Target, ABM domain-containing protein: MYLLQGKLLAKEGEREQLAAILLQAAALMEQAEGCRLYAVATQAADPYGVHITELWKDQSAHDASLNVAGVRELIMQAMPLLAEPPQKGQEYTVLGGLGI

Starting nanobody, numbered sequentially along its chain: QVQLQESGGGLVQAGGSLRLSCTTSGFKYKIYNLSWFRQAPGEEREFVGAIILEKGSLYYADSVKGRFTISRDNAKNTFYLQMNSLKTEDTAVYYCAADVDNDSDDSSEGFRFYWGQGTQVTVSS

Co-folded model of the target and the binder:
């Protein structure tokens, strides 16, 4: 299994709009083969960061999800809201666990 | 691997126009979108605009809407930024960026870009 953790930084006042776009992307993951978890989260003490945690059956399934209809459009809608260009998320090999 | 080369930067008076070009190469992988970013001294790179190649959908930052236009010439593998009504605030290094399909060894989140070297645009008052 393939675990991915990323963070996007919003411009001042844009965190909620950015999170809403990412939640639309999460909804599209219902169409993605092999998605086990797609969580969008914020921290109360950080008005800028939006965190995404993803769990996939394998890396191929994750890479294929970028081609789900609407996903790349949502990515481009998010771009004007970012304080800095997006960075590559942290990738993990899952060794096991509960709920997976 | 995709290679990106910007050109067309220079010095221009406020109110003037300039057209930037970005030539892409790296025929092994599909390019999904092409973007322009800019960076003023001491600041982070800022999104300017993008095109999603499959649909031709265009996106622009609010600060450039109505003044800048993105286009492309598929026959030349060239991506353009037409900049009109330039302001001194548009002074920056302009970068072309691409979202491409990588092999399995170099997986990316949907927000990772391949970058060009940049071209300087200077708008004088």
């Amino acid at each position: 299994m393939y675990l991915l953790q990323g963070k996007l930084l919003a411009k001042e006042g844009e965190r909620e709009q950015l999170a809403a776009i990412l939640l639309q992307a999460a909804a599209l993951m219902e169409q993605a083969e092999g998605c086990r978890l797609y969580a969008v989260a914020t921290q109360a003490a950080d008005p800028y960061g939006v965190h995404i945690t993803e769990l996939w059956k394998d890396q191929s399934a994750h890479d294929a999800s970028l081609n789900v209809a609407g996903v790349r459009e949502l990515i481009m809608q998010a771009m004007p809201l970012l304080a800095e260009p997006p960075q590559k998320g942290q990738e993990y090999t899952v060794l096991g666990g509960l709920g997976i | 691997q995709v290679q990106l080369q910007e050109s067309g930067g220079g010095l221009v008076q406020a109110g003037g126009s300039l057209r930037l070009s970005c030539t892409t190469s790296g025929f092994k992988y599909k390019i999904y979108n092409l973007s322009w970013f800019r960076q003023a001294p001491g600041e982070e790179r800022e999104f300017v605009g993008a095109i999603i190649l499959e649909k031709g959908s265009l996106y622009y930052a609010d600060s450039v809407k109505g003044r800048f236009t993105i286009s492309r010439d598929n026959a030349k593998n060239t991506f353009y930024l037409q900049m009109n009504s330039l302001k001194t605030e548009d002074t920056a290094v302009y970068y072309c960026a691409a979202d491409v399909d990588n092999d399995s060894d170099d997986s990316s989140e949907g927000f990772r870009f391949y970058w060009g070297q940049g071209t300087q645009v200077t708008v004088s008052s």

All structures and binding changes were computed predictions, not laboratory measurements.

## Variant 1

The mutations p.Tyr32His + p.Ser108Pro were predicted to boost binding over the starting design, and this variant became the parent. In CDR1, His32 kept the tyrosine's packing against target Arg72 but lost its hydrogen bond to target Asn67. CDR3 position 108 made no stable contact before or after, and binder Phe113 left target Pro86. The contacts did not explain the gain, although proline may have stiffened the loop.

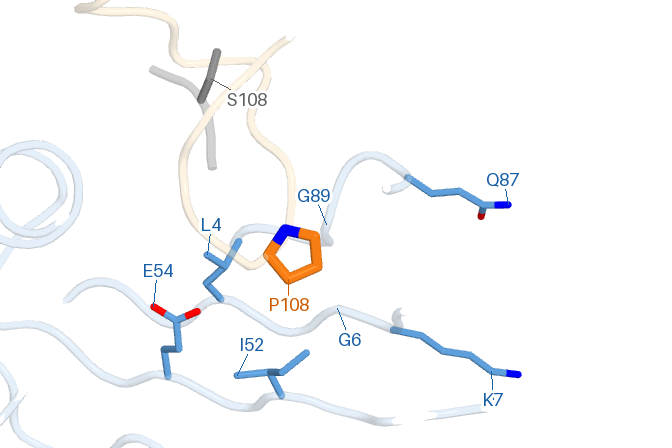
The p.Ser108Pro site near target Leu4, Glu54 and Gln87, with the old side chain gray, the new one orange and target residues blue. Only one of the repeated predictions is pictured each time, with dashes for its possible hydrogen bonds; only those that persist from model to model count as bonds in the text.

## Variant 2

Predicted binding diminished sharply with p.Ser35Arg + p.Ser104Lys + p.Asp105Ser + p.Asp106Gly, so the parent was kept. No reliable pose emerged. In the parent, CDR1 Ser35 grazed target Met76, while CDR3 positions 104 to 106 had no lasting contacts. A long, charged arginine may have fitted poorly beside the methionine, but the shift in CDR3 charge could also have mattered.

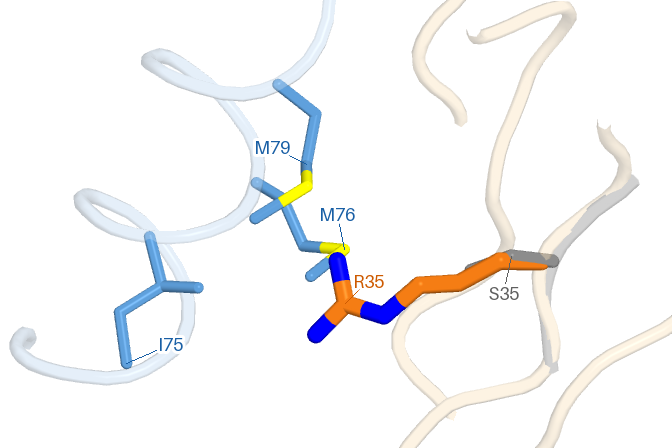
The p.Ser35Arg mutation overlaid on the parent's pose, with target Ile75, Met76 and Met79.

## Variant 3

The pair p.His32Asp + p.Gly110Ile was predicted to diminish binding greatly. Asp32 still packed against target Arg72 and added a salt bridge to it, but binder Asp99 lost its own bridge to that arginine and the pose shifted. In CDR3, Gly110 had lightly touched target His62 and Leu66, whereas Ile110 found no stable partner. The aspartates may have competed, or the branched isoleucine may have displaced the loop.

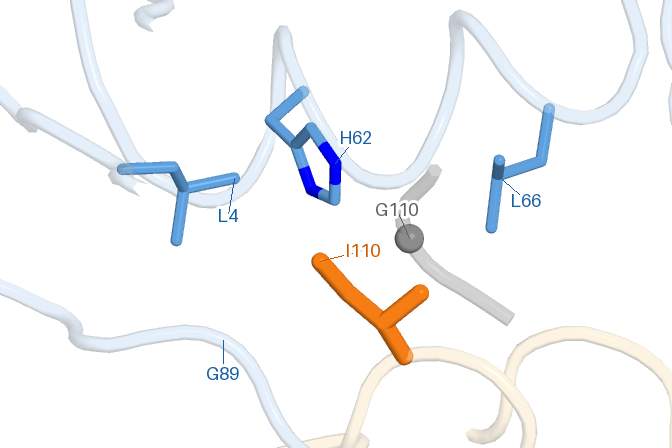
The p.Gly110Ile site with target Leu4, His62 and Leu66.

## Variant 4

Combining p.His32Tyr + p.Asp99Gln + p.Pro108Tyr + p.Gly110Val strongly diminished predicted binding. Tyr32 stayed against target Arg72, but neutral Gln99 gave up the salt bridge to it, and binder Glu46 lost its bridge to target Lys11. Tyr108 gained packing with target Tyr2, Leu4, Gly89 and Glu91 and a backbone hydrogen bond to target His62. Val110 settled against target Leu66 and Ile75. The added packing apparently could not offset the lost charge pairs or the loss of glycine's flexibility.

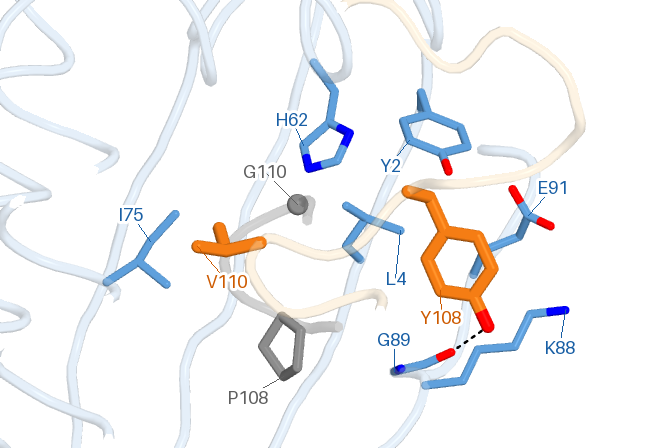
The p.Pro108Tyr + p.Gly110Val sites with target Tyr2, Leu4, His62 and Ile75.

## Variant 5

With p.Tyr59Glu + p.Gly110Arg, modelled binding fell far below the parent's. In CDR2, Glu59 lay against target Met76 and Gln77 as the tyrosine had. Arg110 went well beyond glycine's faint contacts, forming a salt bridge with target Glu54, hydrogen bonds to target His62 and Ser65, and packing with target His62 and Leu66. These gains left the loss unexplained. Possible costs were a charge in place of a ring beside methionine, and a less flexible CDR3 backbone.

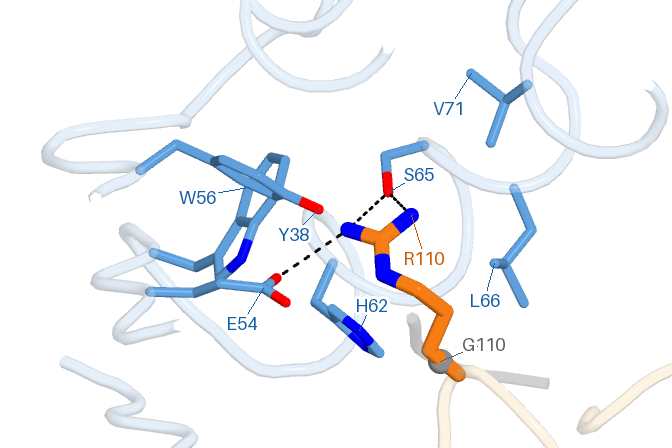
The p.Gly110Arg site with target Glu54, His62, Ser65 and Leu66.

## Variant 6

The CDR3 mutations p.Asp101Trp + p.Glu109Val were predicted to diminish binding. Asp101 had skimmed target Asn67 and Arg72, and the much larger tryptophan only skimmed target Leu66 and Arg72. Val109 exchanged a marginal contact with target His62 for packing against target Lys88, while binder Phe47 reached target Met76. Removing acidic groups near basic target residues may have outweighed the new packing.

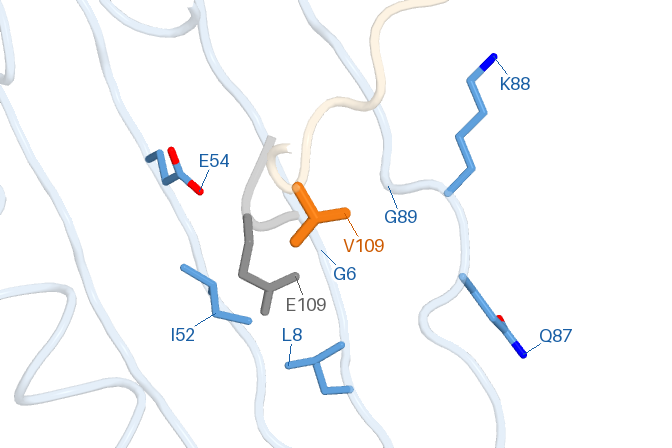
The p.Glu109Val site with target Gln87, Lys88 and Gly89.

## Variant 7

The set p.His32Glu + p.Tyr59Gln + p.Asp99Glu + p.Pro108Thr was predicted to diminish binding severely, and the nanobody could not be placed with confidence. The mutations removed the rings that had rested on target Arg72, Met76 and Gln77, lengthened the acid paired with that arginine, and replaced the CDR3 proline. Without a pose, no single cause could be identified.

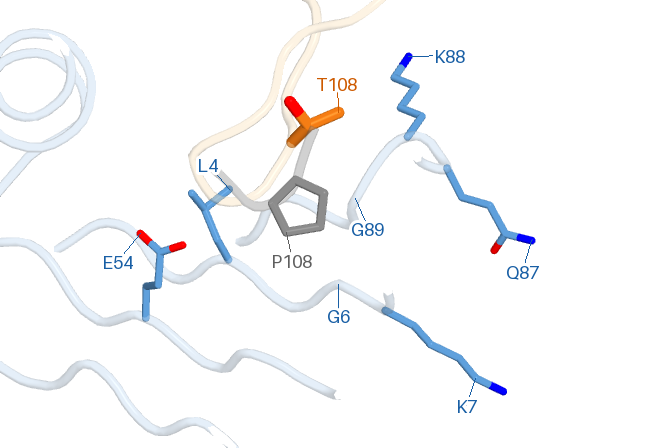
The p.Pro108Thr site with target Leu4, Glu54 and Lys88.

## Variant 8

Introducing p.Ile52Leu + p.Glu109Gln boosted predicted binding, and both mutations were carried forward. In CDR2, Ile52 had packed against target Glu73 and Met76, whereas Leu52 lay against target Arg72 and Glu73. Gln109 traded a glancing contact with target His62 for others, including target Asp63 and Glu91, and binder Phe113 regained target Pro86. Leucine's shape may have suited the helix better, or a neutral amide may have eased repulsion from the target's acids.

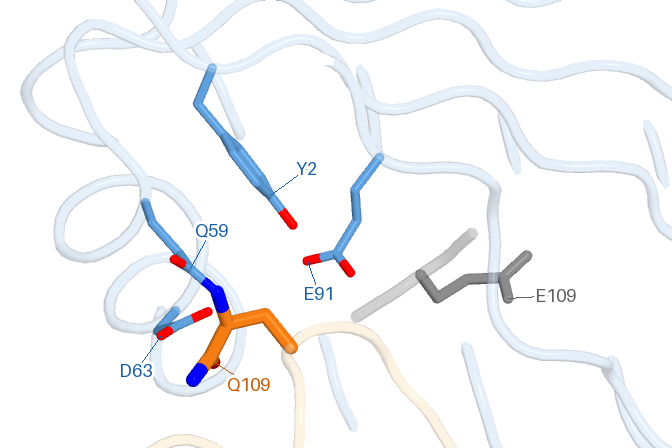
The p.Glu109Gln site with target Tyr2, Gln59, Asp63 and Glu91.

## Variant 9

Relative to the new parent, p.Leu52Arg + p.Asn102Lys + p.Asp103Tyr + p.Gln109Lys was predicted to diminish binding. Arg52 kept leucine's packing and formed a salt bridge with target Glu73, but also brought positive charge close to target Arg72. In CDR3, Lys102 lost the asparagine's hydrogen bond to target Asp63, Lys109 packed against target Glu91, and position 103 remained unengaged. The repulsion and the missing hydrogen bond plausibly outweighed the new bridge.

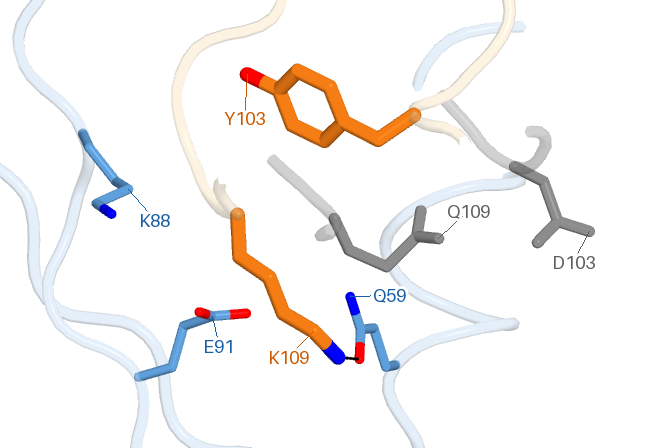
The p.Asp103Tyr + p.Gln109Lys sites with target Gln59, Lys88 and Glu91.

## Variant 10

The pair p.Tyr29Phe + p.Ser107Glu left predicted binding essentially unchanged and was not retained. Neither CDR1 position 29 nor CDR3 position 107 engaged the target consistently, before or after mutation. This probably explained why removing a hydroxyl and adding a charge were tolerated.

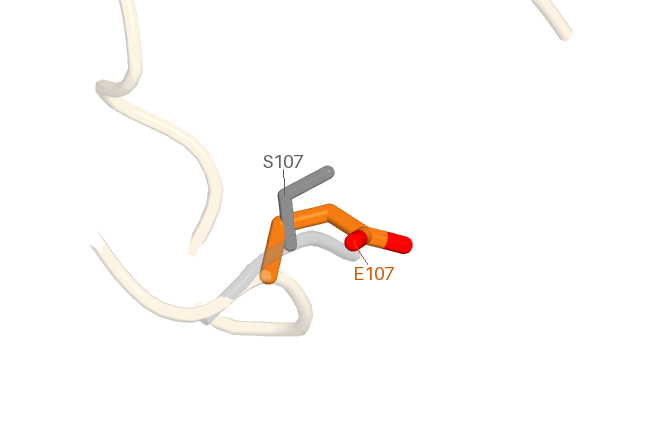
The p.Ser107Glu site, with no target residue near enough to draw.

## Variant 11

Together, p.Asn33Ser + p.Asp103Leu + p.Ser104Asp + p.Ser107Glu were predicted to boost binding, giving a new parent. In CDR1, Asn33 had packed against target Met76, which the smaller serine only brushed. The mutated CDR3 positions had no stable contacts in either design. Binder Lys55 lost its salt bridge to target Glu73, and binder Phe111 left target Pro86. The contacts did not account for the gain, which might have reflected more room for the methionine or a change in CDR3's preferred shape.

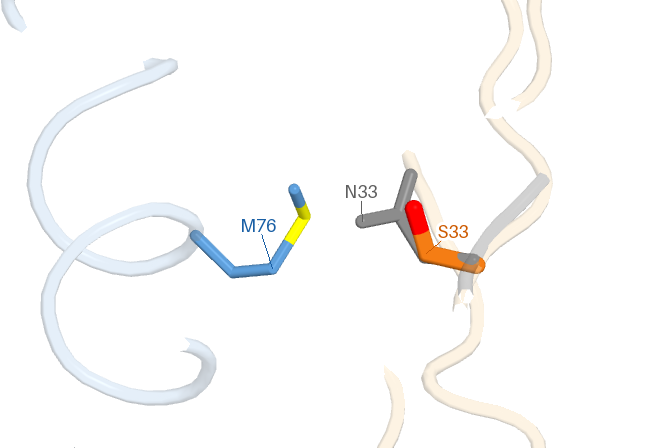
The p.Asn33Ser site with target Met76.

## Variant 12

For p.His32Tyr + p.Ser33Glu + p.Ala50Leu + p.Phe111His, predicted binding was greatly diminished and no dependable pose was found. In the parent, His32 rested on target Arg72, the small Ser33 and Ala50 bordered target Met76, and CDR3 Phe111 covered target Leu66, Ile75 and Met79. A more polar histidine probably suited that hydrophobic patch less well, and the larger residues at 33 and 50 may have crowded target Met76.

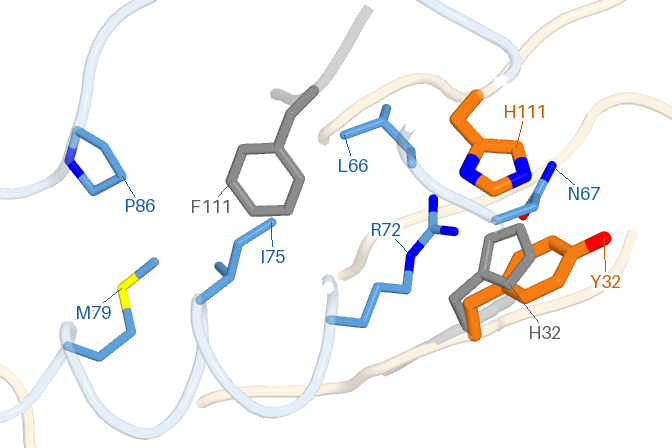
The p.His32Tyr + p.Phe111His mutations overlaid on the parent's pose, with target Leu66, Arg72, Ile75 and Met79.

## Variant 13

The mutations p.Ser33Arg + p.Phe111Asp were predicted to diminish binding steeply, leaving the pose uncertain. In the parent's arrangement, Asp111 would have placed a carboxylate against target Leu66, Ile75 and Met79, and Arg33 a bulky cation beside target Met76. Burying charge against nonpolar side chains is costly, so either mutation could have been responsible.

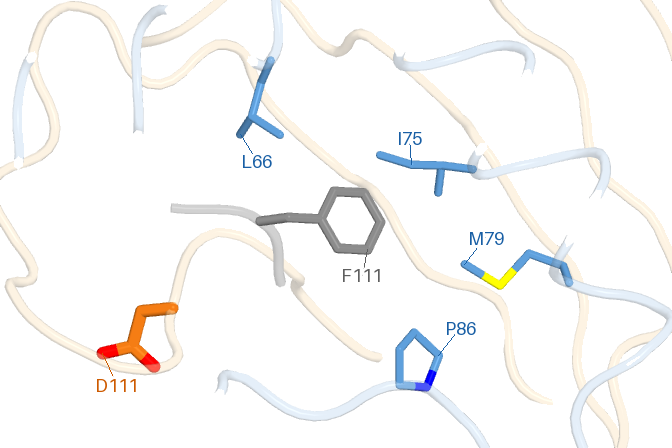
The p.Phe111Asp mutation overlaid on the parent's pose, with target Leu66, Ile75, Met79 and Pro86.

## Variant 14

With p.Ser33Asn + p.Ser35Asn + p.Leu52Ile + p.Lys55Leu, computed binding diminished markedly. Asn33 and Leu55 turned light contacts into packing against target Met76 and Glu73, respectively, while Asn35 and Ile52 kept their predecessors' contacts. Binder His32 gained a hydrogen bond to target Arg72. In CDR3, Pro108 switched from target Gln59 to Lys88, Gln109 packed against target Asp63, and Phe111 lost target Leu66. Extra bulk near target Met76 may have unsettled this loop indirectly.

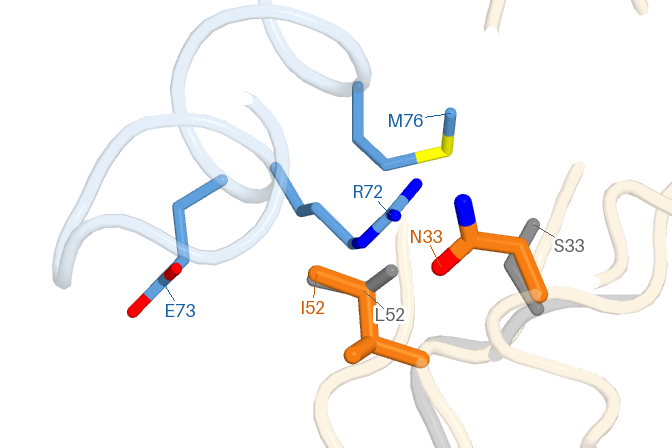
The p.Ser33Asn + p.Leu52Ile sites with target Arg72, Glu73 and Met76.

## Variant 15

The CDR3 pair p.Asp99Glu + p.Phe113Leu made no appreciable difference to predicted binding, and the parent was kept. Glu99 preserved the salt bridge to target Arg72 and added packing against it. Phe113 had rested on target Met79 and Pro86, whereas leucine scarcely reached the methionine, and binder Pro108 lost target Gln59. Either acid appeared workable at 99, although a gain there could have masked a loss at 113.

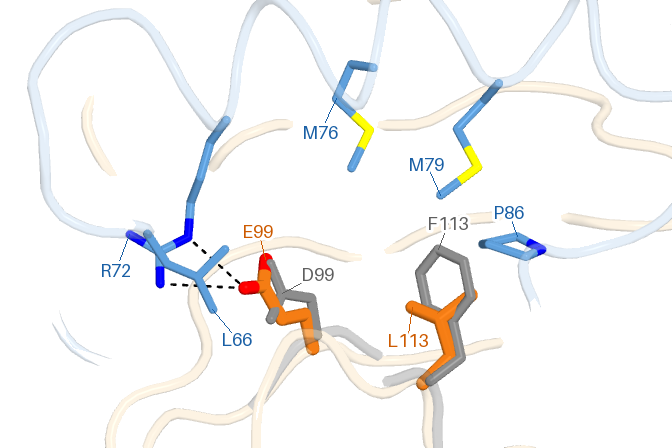
The p.Asp99Glu + p.Phe113Leu sites with target Arg72, Met79 and Pro86.

## Variant 16

In CDR2, p.Leu52Tyr + p.Tyr59His was predicted to diminish binding. Tyr52 covered target Arg72, Glu73 and Met76 just as leucine had, while His59 held target Met76 but lost Gln77. Binder Pro108 also left target Gln59. Binder His32, Ser33 and Phe111 gained contacts with target Arg72, Met76 and Pro86, respectively. These may not have compensated for the smaller ring at 59 or the added bulk at 52.

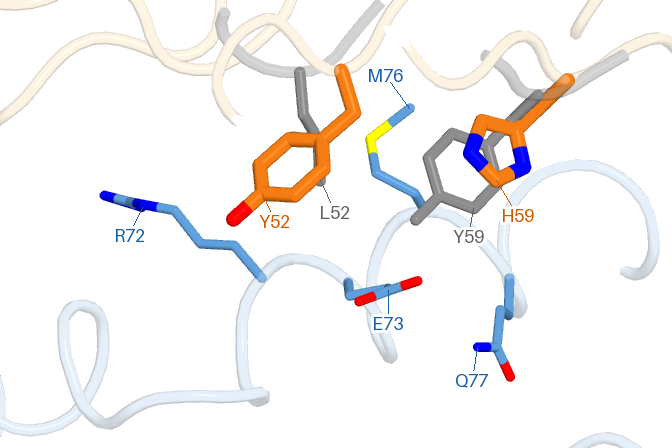
The p.Leu52Tyr + p.Tyr59His sites with target Arg72, Glu73, Met76 and Gln77.

## Variant 17

Introducing p.Ser33Gln + p.Lys55Pro greatly diminished modelled binding. Gln33 packed against target Met76, which serine had only brushed, and Pro55 remained, like lysine, at the edge of target Glu73. Binder His32 gained a hydrogen bond to target Arg72, binder Phe47 reached target Met76, and binder Phe111 exchanged target Leu66 for Pro86. As in variant 14, a larger residue at 33 coincided with loss of that leucine contact, but proline may also have distorted CDR2.

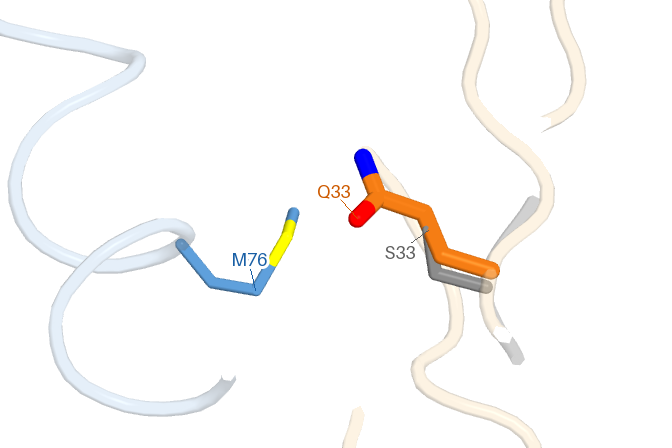
The p.Ser33Gln site with target Met76.

## Variant 18

The combination p.Ser35Thr + p.Tyr59Asn + p.Gly110Gln + p.Phe111Ser was predicted to diminish binding drastically. Ser111 left the patch of target Leu66, Ile75 and Met79, Gln110 lost glycine's backbone hydrogen bond to target Asp63, and Asn59 no longer packed against target Met76 and Gln77. The pose shifted, separating framework Phe37 and Glu44 from target Pro85 and Glu84 and bringing binder Glu54 near the like-charged target Glu73. New contacts, including Thr35 against target Met79 and a salt bridge from binder Lys55 to target Glu73, apparently could not replace the aromatic packing.

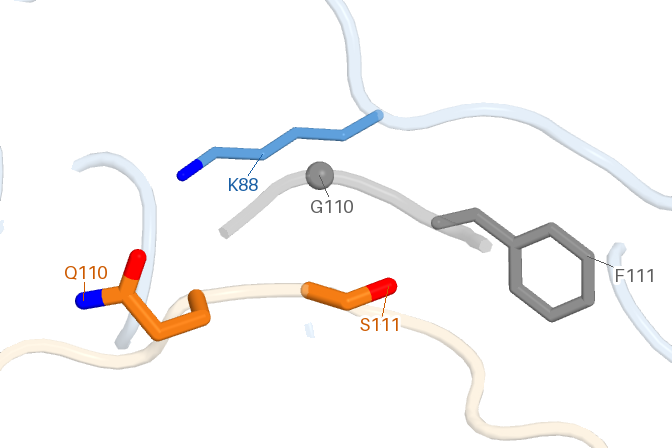
The p.Gly110Gln + p.Phe111Ser sites with target Lys88.

## Final design and target preferences

Variant 11 was the best design, with predicted binding far above that of the starting nanobody. It carried p.Tyr32His + p.Asn33Ser + p.Ile52Leu + p.Asp103Leu + p.Ser104Asp + p.Ser107Glu + p.Ser108Pro + p.Glu109Gln.

Final sequence: QVQLQESGGGLVQAGGSLRLSCTTSGFKYKIHSLSWFRQAPGEEREFVGAILLEKGSLYYADSVKGRFTISRDNAKNTFYLQMNSLKTEDTAVYYCAADVDNLDDDEPQGFRFYWGQGTQVTVSS

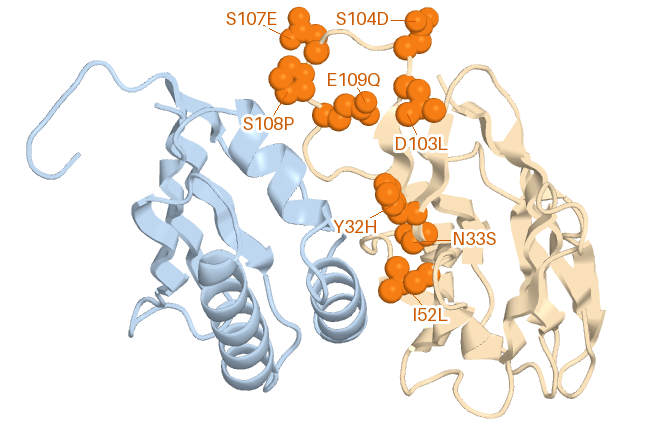
The final complex, with the target pale blue, the binder pale orange and side chains that differ from the start as orange spheres.

The confidently modelled final interface rested largely on nonpolar packing. Binder Phe111 covered target Leu66, Ile75 and Met79, and binder Tyr59 lay against target Met76 and Gln77. Binder Phe47 and Phe113 met target Met79 and the nearby prolines, while framework Phe37, Arg45 and Trp115 gathered around target Pro85. Salt bridges joined binder Asp99 to target Arg72 and binder Glu46 to target Lys11, and binder Gln109 and Gly110 made backbone hydrogen bonds to target Asp63.

No mutation was tested alone, so preferences at single positions remained inferences. In the binder, the predictions favored phenylalanine at 111, tyrosine at 59, glycine at 110 and an acid at 99. They also favored His32 and Leu52 against target Arg72, small residues at 33 and 35 beside target Met76, and Pro108 followed by a neutral Gln109. They disfavored polar or charged replacements at 59 and 111, added bulk at 33, 35 and 110, and positive charge next to target Arg72, even where such variants gained new contacts.